# Designing a minibinder against 6,7-dimethyl-8-ribityllumazine synthase

The target is 6,7-dimethyl-8-ribityllumazine synthase from Gemmatimonadota.

Target sequence: MPEYTGRLGPVGRVAILVSRYHELVTGRLLEGARHCCRDARIADRHVDVFWVSGAFELPMLAEEMARSGQYACLIALGAVVRGGTPHFEFVAGETTRGLGEVSRTHVLPVGFGLLTVDTMEQALDRAGGSAGNKGYEAAEAAITAADALARIRRADAPT

Starting binder sequence: MVSREEMVRVFDEFFRRLEERGLLDDIAAMAGVQDPDGRWAPLFVDRRGNLYLIEGPEAIEEQLERVRRRAAQ

All structures and binding effects described here come from computation rather than measurement.

## L43I and R48S

The starting design is the first template. Its L43, on strand 2, grazes target A145, while loop residue R48 has no lasting contact. With both replaced, predicted affinity decreases sharply, and the template is kept. The mutant cannot be placed reliably on the target, so the cause is unclear.

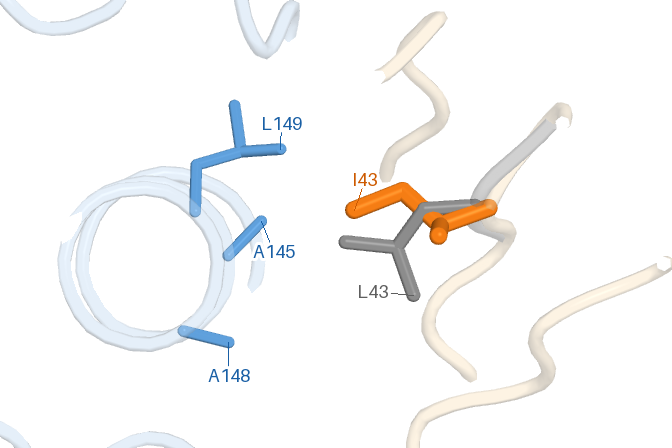
L43I near target A145, A148 and L149, with the old side chain gray, the new one orange and target residues blue. Dashes in these pictures mark polar contacts in a single prediction; a bond that most other predictions lack is treated as absent in the text.

## V8A, F15L, G32P and Q73R

On binder helix 1, V8 rests against target R104 and F15 against target T96 and R97. G32, on strand 1, skims target S103, R104, V107 and L149, and the terminal Q73 makes no steady contact.

The modelled interaction gets much stronger, and this mutant becomes the template. P32 now sits against target S103, R104 and V107, while A8 only brushes R104 and L15 keeps T96. R73 stays free. Elsewhere, binder L24 reaches target F112, and binder R47 hydrogen-bonds to the backbone of target A131. Proline may fill space that glycine leaves empty and stiffen the chain, but its share of the gain is not isolated.

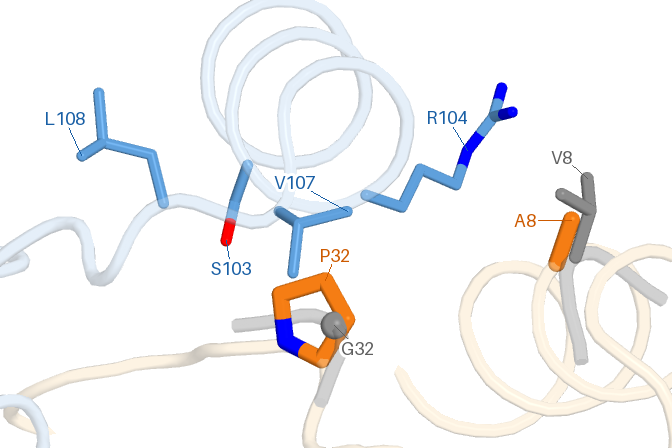
G32P and V8A beside target S103, R104, V107 and L108.

## A8M

Binder A8, on helix 1, lies just within reach of target R104. Methionine here is computed to be unfavorable and is not kept. It makes fuller contact with R104, but binder L53 loses target Y4. Extra bulk may shift the binder enough to cost contact elsewhere.

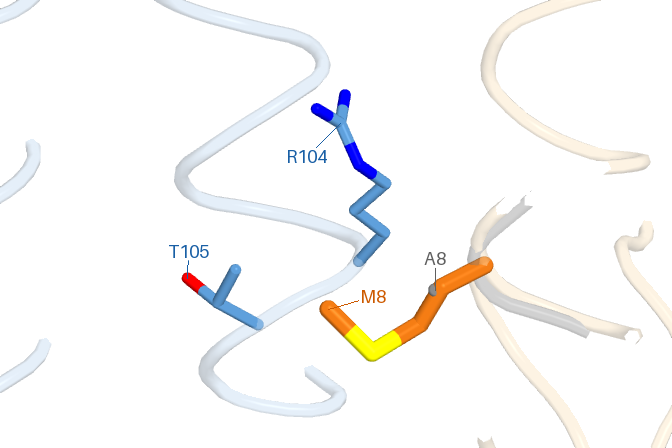
A8M next to target R104 and T105.

## D25K, M30F, A31H and L51F

Binder loop residue D25 hydrogen-bonds to target T116 and, through backbone, to K134. On strand 1, M30 lies against target F112 and makes backbone hydrogen bonds with S103 and V110, while A31 meets target P109. L51, on strand 3, grazes target Y4.

This mutant is expected to be a far weaker binder and is set aside. No dependable complex emerges. Larger side chains may crowd the pairing of strand 1 with the target, and K25 would bring a positive charge near target K134.

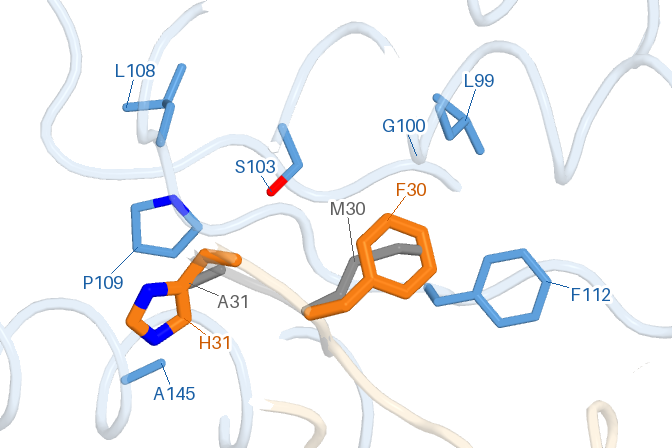
M30F and A31H among target L99, G100, S103, P109 and F112.

## M30I

Binder M30 is changed alone here, at its site against target F112 and beside S103 and V110. Predicted binding is greatly reduced, so methionine stays. I30 retains the backbone hydrogen bonds and the F112 contact and also presses against S103, while binder L53 loses target Y4. These modest changes do not explain so large a drop. Possibly the site suits a slender, flexible side chain better than a branched one.

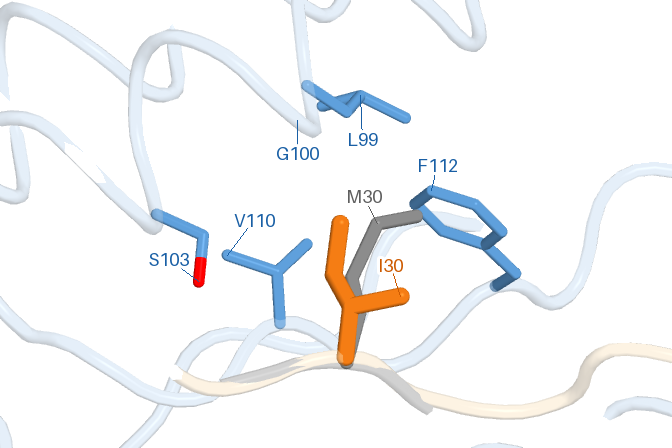
M30I with target L99, G100, S103, V110 and F112.

## A8D, L15A, D25L and R47Q

On helix 1, binder A8 brushes target R104 and L15 contacts T96. In the loops, D25 bonds to target T116 and K134, while R47 forms a salt bridge with target E137 and a hydrogen bond to the A131 backbone, close to the like-charged R126.

The combination is computed to be highly unfavorable, leaving the template in place. D8 contacts target R104 without a salt bridge, A15 only skims R97, and L25 lies against A92. Q47 is left with faint contact to target K134 and E137. Binder F11 and L24 also lose target G100 and F112, respectively. Removing the polar anchors from both loops probably contributes.

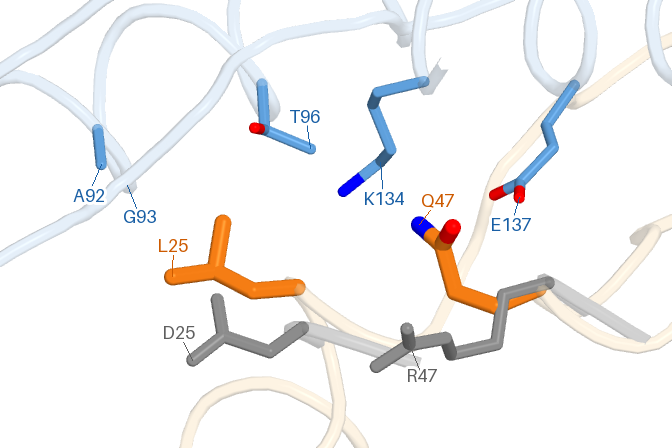
D25L and R47Q near target A92, T96, K134 and E137, with the old binder laid onto the new pose.

## A8F, I27V, M30H and P36L

Binder A8 grazes target R104, and I27, just before strand 1, grazes F112 and K134. M30 rests on target F112 at the strand pairing, while loop residue P36 has no steady partner.

Predicted affinity falls steeply, and none of these substitutions is retained. The binding mode is too uncertain to read. A polar ring at position 30 may suit the largely nonpolar site poorly, though the other changes could matter too.

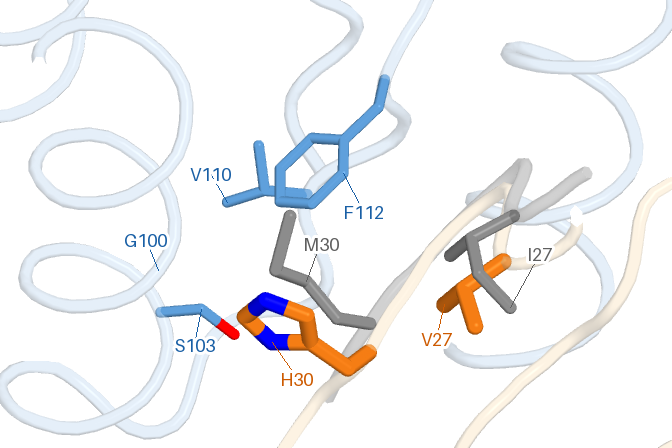
M30H and I27V near target G100, S103, V110 and F112.

## D25T, A28I, A29L and P32H

Binder D25 bonds to target T116 and K134. Along strand 1, A28 pairs backbone to backbone with target F112, A29 faces A141, and P32 sits against S103, R104 and V107.

The modelled interaction gets far weaker, and the template stands. The mutant has no well-defined placement. The two alanines plausibly occupy spaces too tight for isoleucine and leucine, although D25 and P32 are lost at the same time.

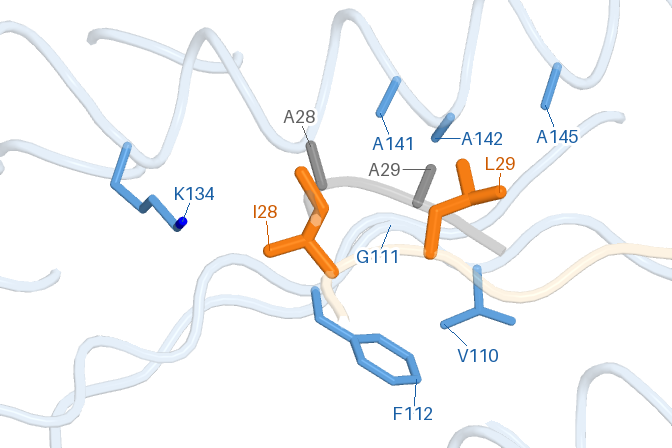
A29L and A28I beside target G111, F112, K134, A141 and A145.

## L15Q, L24K, V45G and Q63N

Binder L15, on helix 1, touches target T96, and loop residue L24 touches both T96 and F112. V45, on strand 2, covers target A141. Q63, on helix 2, makes no regular contact.

Predicted binding is reduced, and the mutant is dropped. Q15 only brushes target T96 and R104, K24 brushes T96, and G45 scarcely reaches A141. N63 remains free, and binder R47 loses its bond to target A131. Trading hydrophobic side chains for polar ones or glycine likely loosens the packing.

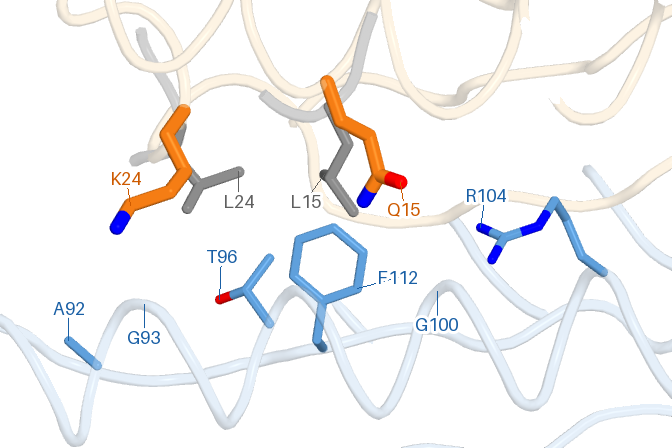
L24K and L15Q near target T96, G100, R104 and F112.

## A28W, A29R, M30F and P36Y

Three of these sites are consecutive on binder strand 1: A28 pairs with target F112, A29 faces A141, and M30 bonds to S103 and V110 while resting on F112. Loop residue P36 has no consistent contact.

A much weaker binder is expected, so the template does not change. No trustworthy complex is obtained. Tryptophan and arginine probably cannot fit where the alanines approach the target helix carrying A141.

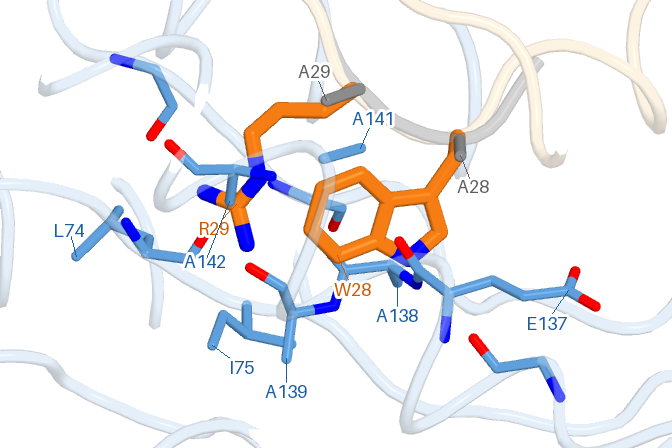
A28W and A29R near target G111, K134, E137, A138 and A141, with the mutant laid onto the earlier design's pose.

## Q34I

Binder Q34, on strand 1, lightly touches target I152. With isoleucine, predicted affinity decreases, and Q34 remains in the template. I34 makes the same marginal contact, while binder L53 loses target Y4. The hydrophobic side chain seems to find no additional surface to bury at this edge of the interface.

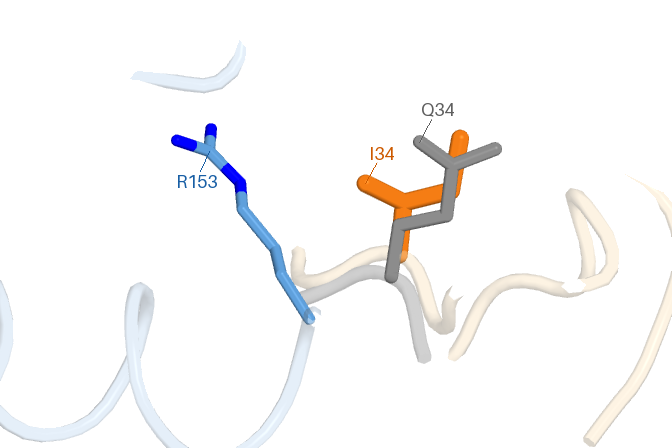
Q34I near target R153.

## G49N and E58D

Neither binder G49, on strand 3, nor E58, on helix 2, has a steady target contact. The pair of substitutions is computed to be favorable, and both enter the template. N49 hydrogen-bonds to target T144, D58 stays free, and binder D25 gains a salt bridge with target K134. An amide that can reach the threonine is a plausible source of the gain, but N49 is not tested alone.

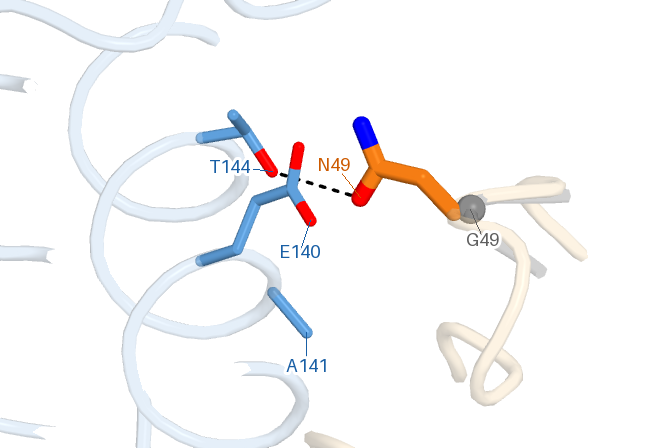
G49N beside target E140, A141 and T144.

## P36W

In this template, binder loop residue P36 grazes target I152. The modelled interaction gets weaker with tryptophan, so proline is retained. W36 only skims target R153 and P158, near the chain's end. The large ring apparently finds no pocket, and the loop may miss proline's rigidity.

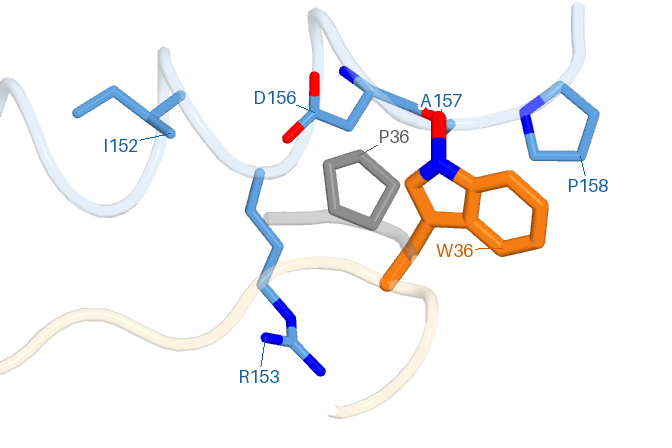
P36W near target I152, R153 and P158.

## E19D, A28G, M30Y and L43V

Binder E19, on helix 1, forms a salt bridge with target R97. Besides their backbone bonds, A28 contacts target E137 and M30 contacts G100 and F112. L43, on strand 2, rests on target A145.

Predicted binding is reduced by a wide margin, and the mutant is discarded. The shorter D19 and V43 lose their target contacts, and G28 keeps only its backbone pairing. Y30 hydrogen-bonds to the backbone of target T96 and G100 and adds contact with L99, S103 and V110. Those gains may fail to offset the losses, or the ring itself may strain the fit.

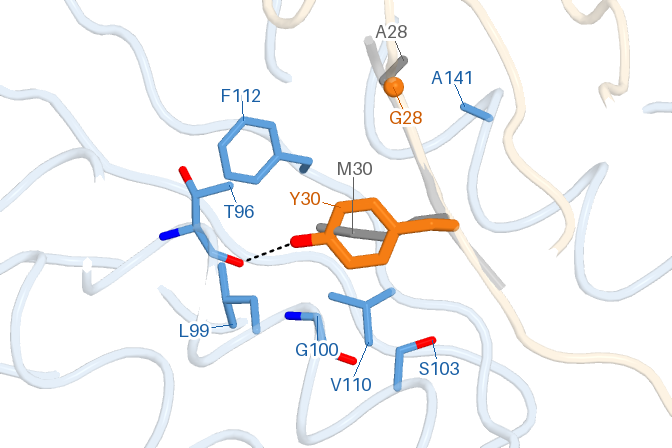
M30Y and A28G with target T96, L99, G100, S103, V110, F112 and A141.

## E19L and A29M

Binder E19 pairs with the positive charge of target R97, and A29, on strand 1, faces target A141. The double mutant is expected to be a weaker binder and is not carried forward.

L19 gives up the salt bridge and touches target A92. M29 spreads across target P109, G111, A141, A142 and A145, but binder V33 loses target L149 and I152, and binder N49 loses its bond to T144. Methionine may wedge the binder away from that helix, though the missing salt bridge could also contribute.

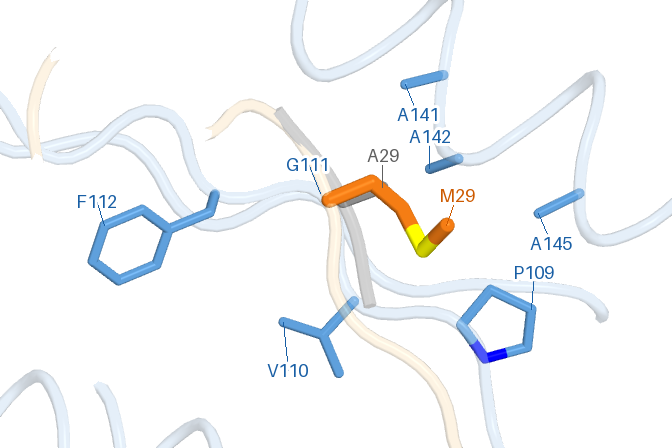
A29M among target P109, G111, A141, A142 and A145.

## A28E

Binder A28 pairs with the backbone of target F112, and its methyl group meets E137. Glutamate is computed to be strongly unfavorable, and alanine stays. E28 keeps the pairing and forms a salt bridge with target K134, but it also lies close to the negative E137, against which binder R47 no longer packs. Repulsion and crowding likely outweigh the new bridge.

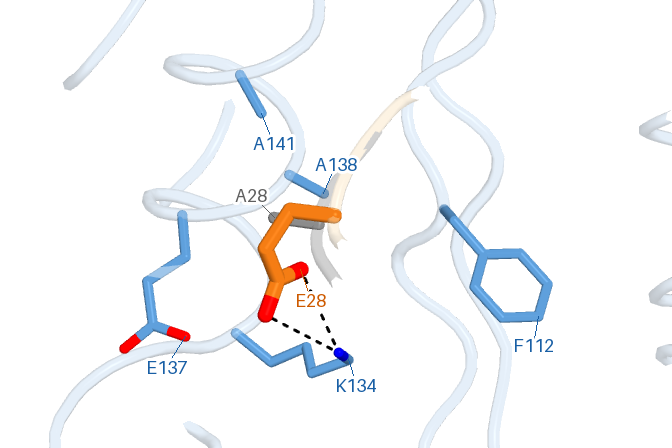
A28E with target F112, K134, E137, A138 and A141.

## R4N, L15M, E19W and A31E

Along binder helix 1, R4 hydrogen-bonds to the backbone of target T105, L15 touches T96, and E19 bridges to R97. A31, on strand 1, lies against target P109.

Predicted affinity decreases greatly, and the template is unchanged. The mutant's position on the target is unresolved. Possible causes include losing the helix's charged contacts and forcing a carboxylate against nonpolar P109.

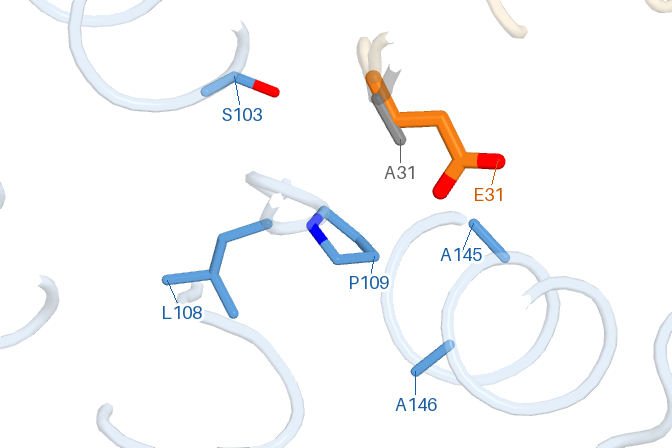
A31E near target S103, L108, P109 and A145.

## Q34E

Binder Q34, on strand 1, makes only slight contact with target I152. With glutamate, predicted binding is improved, and this mutant becomes the template. E34 still grazes I152 and now also target R153. No salt bridge is seen, but longer-range attraction to the arginine could explain why glutamate helps where isoleucine does not.

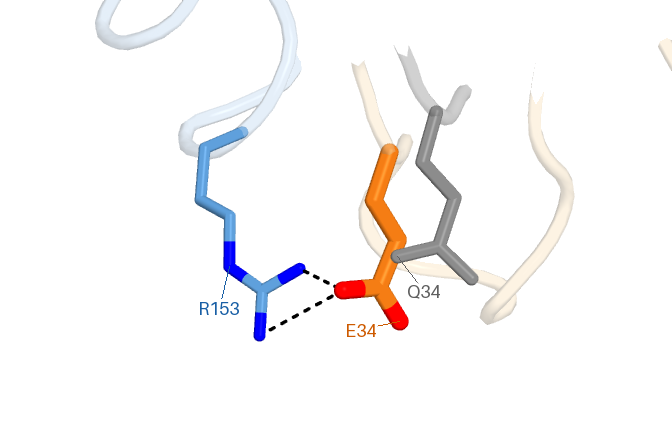
Q34E near target R153.

## The final design

The Q34E mutant is the best design overall, carrying V8A, F15L, G32P, Q34E, G49N, E58D and Q73R. It is predicted to bind much more strongly than the starting design, with a confidently modelled interface.

Final binder sequence: MVSREEMARVFDEFLRRLEERGLLDDIAAMAPVEDPDGRWAPLFVDRRNNLYLIEGPDAIEEQLERVRRRAAR

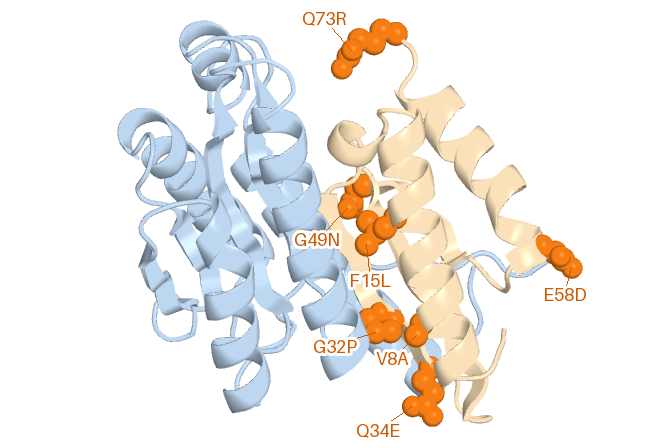
The whole final complex, with the target pale blue, the binder pale orange and side chains that differ from the start as orange spheres.

## What the predictions favor

The interface centers on binder strand 1, whose A28 and M30 pair with the backbone of target F112 and V110. The predictions favor alanine at binder positions 28, 29 and 31, methionine at 30 against target L99, G100 and F112, and proline at 32 against target S103, R104 and V107. The evidence is most direct at 28 and 30, where single substitutions sharply reduce predicted affinity.

Around this strand, the best design keeps hydrophobic side chains: binder F11 on target G100 and R104, L24 on T96, V33 on L149 and I152, L43 on A145, and V45 on A141. Alanine is preferred to methionine at binder position 8, and proline to tryptophan at 36.

The favored polar contacts join binder R4 to the backbone of target T105, D12 to R104, E19 to R97, D25 to T116, R126 and K134, R47 to E137, and N49 to T144. Most are tested only in combination, or not at all. An acidic residue is also favored at binder position 34, near target R153.

The changes to avoid are added bulk at binder positions 28 to 31, branching or rings at 30, a negative charge beside target E137, and the removal of established salt bridges or hydrophobic contacts. Extra contact at one residue does not by itself improve predicted binding, especially when contacts elsewhere are lost.